# Fitting a helical minibinder to a DUF1642 domain-containing protein

The site on this DUF1642 domain-containing protein mixes aromatic and aliphatic side chains with charged residues and polar backbone groups, mostly in loops. A binder has to cover the greasy parts while leaving the polar groups a partner or access to water.

All structures and binding outcomes here are computed predictions, with no experiment behind them.

Target sequence: MKRYKLKKDTLCAKAGTVFEERVDEFDGKILINEEFKYKIIVDCVDNFDDWLEEIPEHKRPRAEYGEKYHYINDCGDIVEDYKDEDDSDDYCYSIGNYGLTVKELEVKREYNIARQTLLDDAEGGKFIDYVDNWYVFKSIIDWAPGNSSTYMPGVIYFRTKNTAIKSLKEHKEQWEIVRKYETGEK

Starting binder, 69 residues: GRKAFLRRQIARAQRIEAETKAFRDDILSGLDPDDPEEGAAYNDIAFIFILILSDLKYVEYVLKHALAQ

The binder lays its second helix across the site, while Arg24 on its first helix forms a salt bridge with target Asp46. Each variant is made from, and compared with, the best design so far, called the parent. All edits are in the binder.

## 1. Tyr61Trp

Binder Tyr61, late in the second helix, rests against target Phe26 and Ile41. With Tyr61Trp, predicted binding goes up sharply, and this variant becomes the parent. The tryptophan keeps those partners and adds target Asp24, Gly28 and Ile30, so the larger ring probably covers surface that tyrosine leaves open.

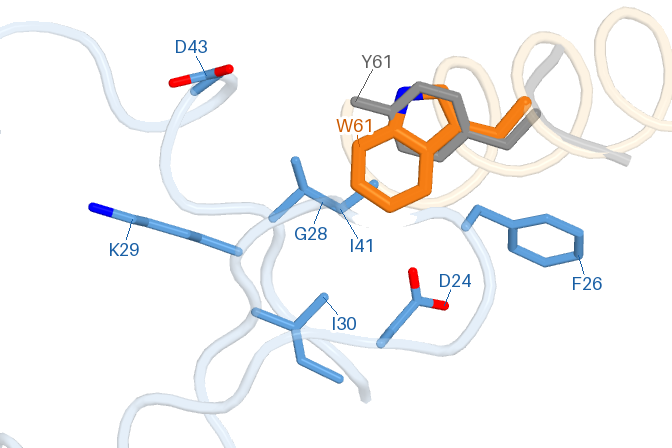
Tyr61Trp, with the old side chain in gray, the new one in orange, and target residues including Asp24, Phe26, Gly28, Ile30 and Ile41 in blue. The close-ups each come from a single predicted structure, whose polar contacts are dashed; only those that persist from model to model count as bonds in the text.

## 2. Glu19Asp

Binder Glu19 sits in the first helix and has no steady contact with the target. When introduced, Glu19Asp has essentially no effect on predicted binding, so the parent stays. Aspartate finds no partner either, and shortening an acid away from the interface presumably changes little.

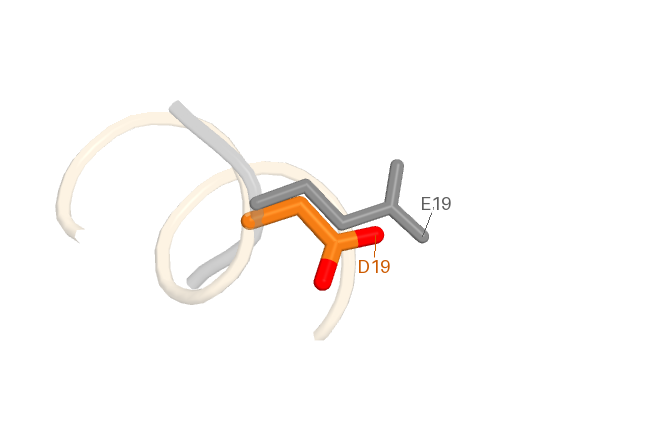
Glu19Asp, with no target residue near enough to draw.

## 3. Arg24Tyr/Leu53Gln/Tyr58Asn

Binder Arg24 pairs with target Asp46, while second-helix Leu53 and Tyr58 touch target Cys44 and Phe26, respectively. The combined edits give what is likely a far poorer binder than the parent, and they are dropped. The variant cannot be placed reliably on the target. Losing the salt bridge or either nonpolar contact could matter, but the effects cannot be separated here.

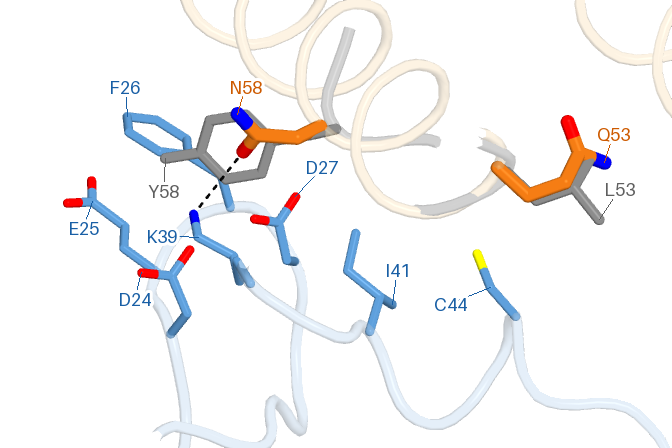
Tyr58Asn and Leu53Gln, with target residues including Phe26, Ile41 and Cys44.

## 4. Ser54Ile

Binder Ser54, midway along the second helix, lies against target Ile40 and Ile41 and hydrogen bonds to the latter's backbone. According to the structural model, Ser54Ile greatly decreases binding, so serine stays. No dependable bound arrangement emerges. Isoleucine may seem a match for these greasy neighbors, but it removes the hydroxyl and probably crowds the target backbone.

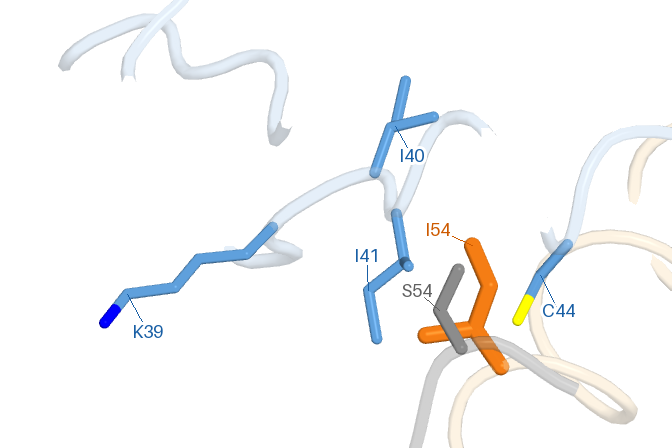
Ser54Ile beside target Lys39, Ile40, Ile41 and Cys44.

## 5. Leu51Ala

Leu51, on the binder's second helix, nestles against target Phe36, Tyr38 and Ile40. Relative to the parent, predicted binding deteriorates severely with Leu51Ala, and the edit is discarded. The binder's placement becomes uncertain. A methyl group is probably too small to fill this hydrophobic patch.

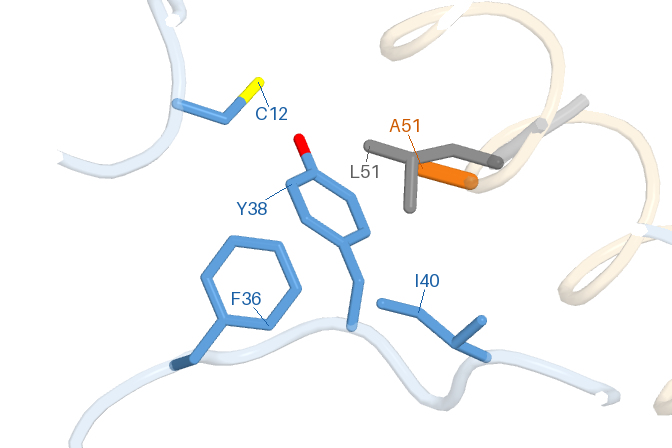
Leu51Ala with target Cys12, Phe36, Tyr38 and Ile40.

## 6. Asp44Ser

Binder Asp44, early in the second helix, touches target Leu11 and hydrogen bonds to its backbone. After Asp44Ser, predicted affinity holds, and the parent is retained. Serine makes the same contacts, suggesting that the negative charge is dispensable. Nearby, binder Phe47 gains target Ala13, Phe19 and Tyr38, while it and binder Leu51 lose target Phe36.

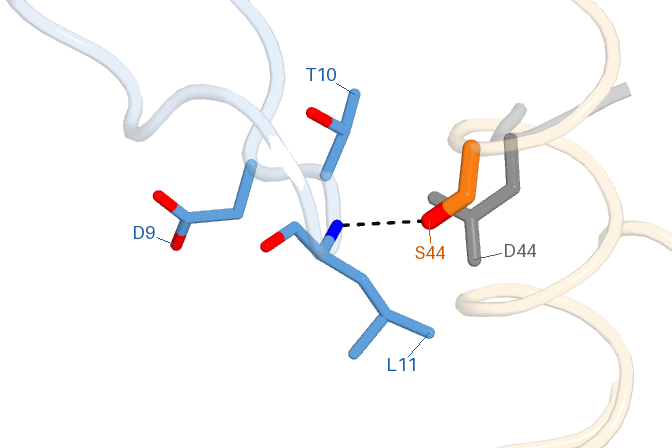
Asp44Ser beside target Asp9, Thr10 and Leu11.

## 7. Ser54Val

Binder Ser54 contacts target Ile40 and bonds to the backbone of target Ile41. With Ser54Val, predicted binding goes down steeply, and the parent stands. The modelled complex is too uncertain to read contacts from. Valine is smaller than isoleucine, but it also branches near the backbone and lacks a hydroxyl, so it plausibly has the same problem.

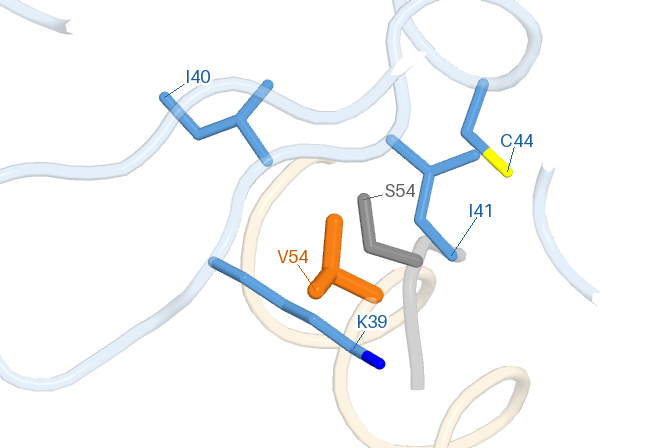
Ser54Val with target Lys39, Ile40, Ile41 and Cys44.

## 8. Glu17Gln/Ile45Val/Asp55Lys

Binder Glu17 lies in the first helix, Ile45 and Asp55 in the second, and none consistently touches the target. Introduced together, these edits improve predicted binding, and all are carried forward.

The new residues also stay out of contact. Binder Phe47 gains target Ala13 and binder Ile50 gains target Ile40, while binder Phe47 and Leu51 lose target Phe36. A less negative binder might suit the site's acidic residues, but the contacts give no clear explanation, and no single edit can be credited.

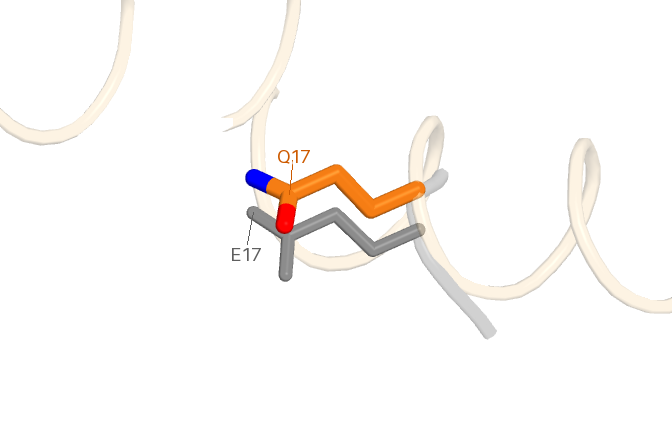
Glu17Gln, with no target residue within drawing distance.

## 9. Ser54His

In the new parent, binder Ser54 still meets target Ile40 and Ile41 and makes its backbone hydrogen bond. Ser54His is predicted to give a far poorer binder and is set aside. No trustworthy binding geometry results. Histidine can hydrogen bond, but its ring probably cannot fit where the small hydroxyl does.

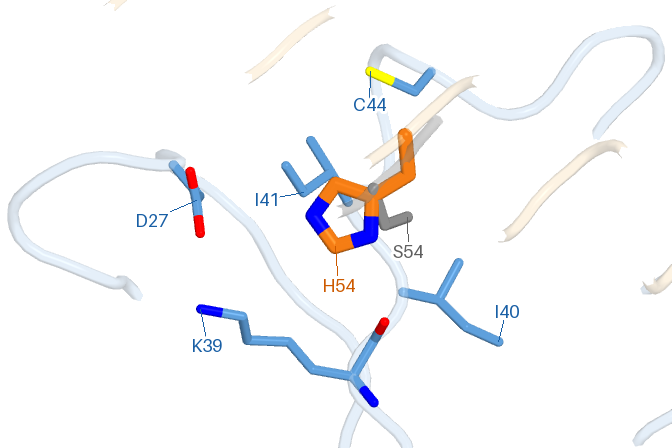
Ser54His among target Asp27, Lys39, Ile40, Ile41 and Cys44.

## 10. Phe47Tyr

Phe47, on the binder's second helix, is surrounded by target Leu6, Thr10, Cys12, Ala13, Ile40 and Trp51. According to the model, Phe47Tyr decreases binding drastically, so phenylalanine remains. The variant has no well-defined position on the target. The added hydroxyl likely either clashes in this mostly nonpolar pocket or is buried without a partner.

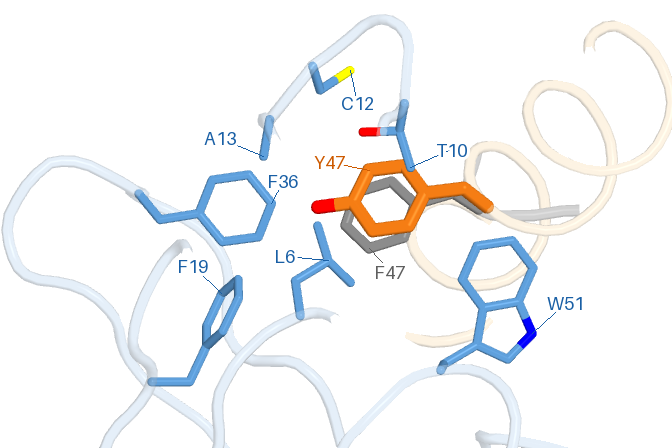
Phe47Tyr with target residues including Leu6, Thr10, Cys12, Ala13 and Trp51.

## 11. Tyr58Val

Binder Tyr58 leans on target Phe26, a loop residue. Against the parent, computed binding deteriorates greatly with Tyr58Val, which is not kept. Valine loses that contact and only grazes target Asp27 and Ile41. Among other shifts, binder Ile50 and Ser54 both lose target Ile40. The aromatic ring seems to supply reach that also helps seat the helix.

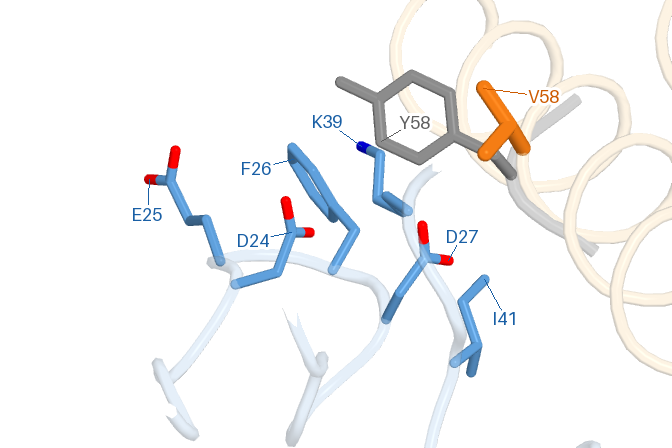
Tyr58Val with target residues including Phe26, Asp27 and Ile41.

## 12. Asp44Tyr/Leu53Ile/Ser54Gly

Binder Asp44 and Ser54 bond to the backbones of target Leu11 and Ile41, respectively, and binder Leu53 touches target Cys44. As a result of these edits, expected affinity decreases sharply, and the parent is unchanged. No reliable complex is predicted. Glycine is a reasonable suspect because it lacks the hydroxyl and tends to destabilize helices, but this variant does not isolate it.

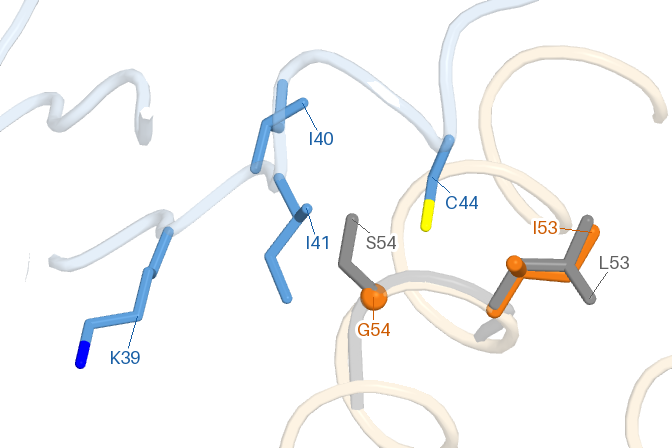
Ser54Gly and Leu53Ile, laid onto the earlier design's pose, with target Lys39, Ile40, Ile41 and Cys44.

## 13. Asp44Tyr

This time binder Asp44, with its packing and hydrogen bond at target Leu11, changes alone. With Asp44Tyr, predicted binding stays about level, and the edit is not adopted. Tyrosine gives up the hydrogen bond but spreads across target Asp9, Thr10 and Leu11, which may compensate. The previous variant's loss therefore probably involves its other edits or the combination.

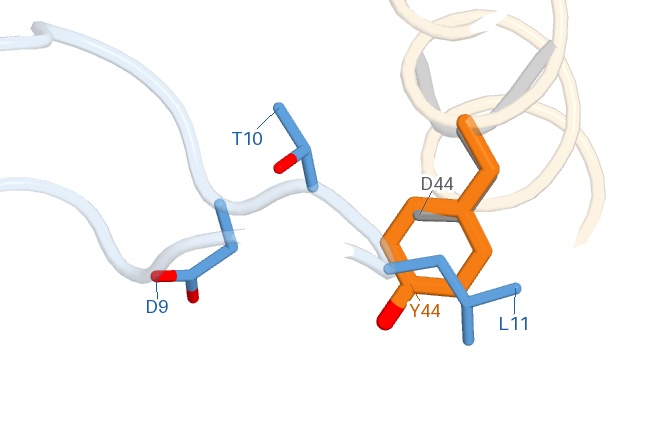
Asp44Tyr alongside target Asp9, Thr10 and Leu11.

## 14. His65Gln

Binder His65, near the end of the second helix, contacts target Phe26. Introducing His65Gln impairs predicted binding, so histidine stays. Glutamine still touches that ring, and binder Tyr58 even gains a hydrogen bond to target Asp24 and contact with target Ile41. These contacts do not explain the loss, though a flat imidazole may suit the phenyl ring better than a flexible amide.

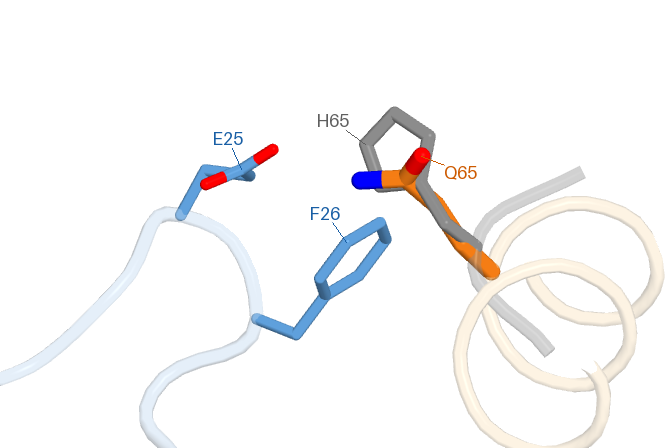
His65Gln next to target Glu25 and Phe26.

## 15. Leu56Ile

Binder Leu56 is in the second helix, with no persistent target contact. Leu56Ile gives a predicted better binder than the parent and is carried forward. Isoleucine likewise stays off the target. Binder Phe47 and Leu51 regain target Phe36, while binder Phe47 loses target Leu6 and Ala13, and binder Ile50 loses target Ile40. A subtle change in how the helix sits is possible, but the cause is unclear.

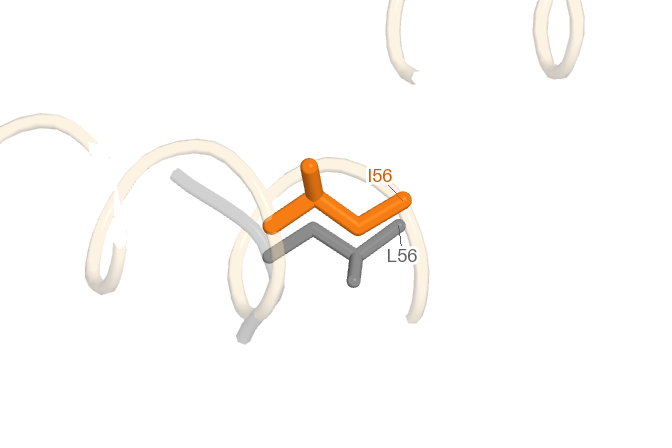
Leu56Ile, with no target residue close enough to show.

## 16. Asp44Leu

Binder Asp44 still rests on target Leu11 and bonds to its backbone. According to the model, Asp44Leu strongly decreases binding, and it is rejected. Leucine touches only target Leu11, without the hydrogen bond. Since serine keeps that bond and tyrosine trades it for broader contact, leucine probably suffers from offering neither.

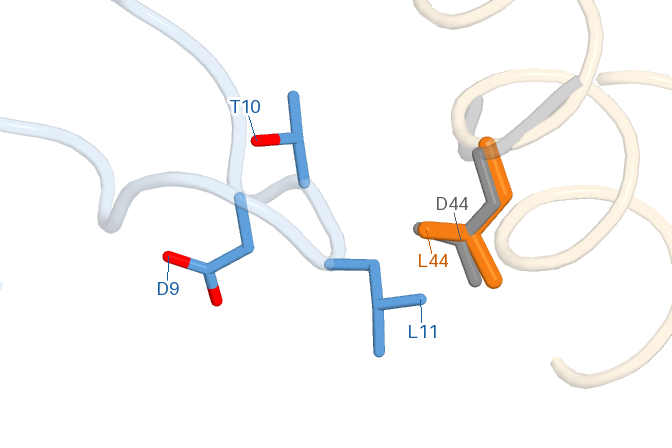
Asp44Leu with target Asp9, Thr10 and Leu11.

## What this target wants from a binder

The best design is variant 15, carrying Glu17Gln/Ile45Val/Asp55Lys/Leu56Ile/Tyr61Trp. It is predicted to bind far better than the start, and its interface is modelled with confidence.

Final sequence: GRKAFLRRQIARAQRIQAETKAFRDDILSGLDPDDPEEGAAYNDVAFIFILILSKIKYVEWVLKHALAQ

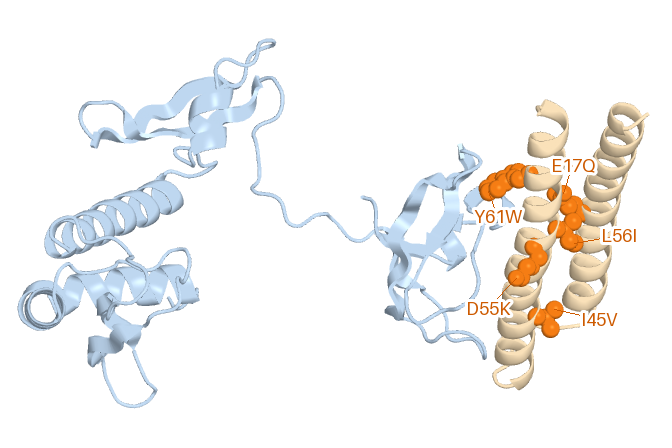
The final complex, with the target in pale blue, the binder in pale orange, and side chains that differ from the start as orange spheres.

The predictions favor a helix with a hydrophobic face and a small polar residue at its center. Binder Phe47 fills the pocket by target Cys12 and Trp51, binder Leu51 covers target Phe36, Tyr38 and Ile40, and binder Ser54 bonds to the backbone of target Ile41. Around target Phe26, they favor rings on the binder: Tyr58, Trp61 and His65.

Binder position 44 appears to need either a hydrogen bond to the target backbone or broad contact with that loop. Binder Arg24, Ala46, Ile50, Leu53, Lys57 and Val62 also touch the target, but none is tested alone. Positions outside the interface can improve predicted binding too, for less obvious reasons.

On the binder, the predictions argue against a hydroxyl on Phe47, a larger residue in place of Ser54, small side chains at 51 or 58, leucine at 44 and glutamine at 65.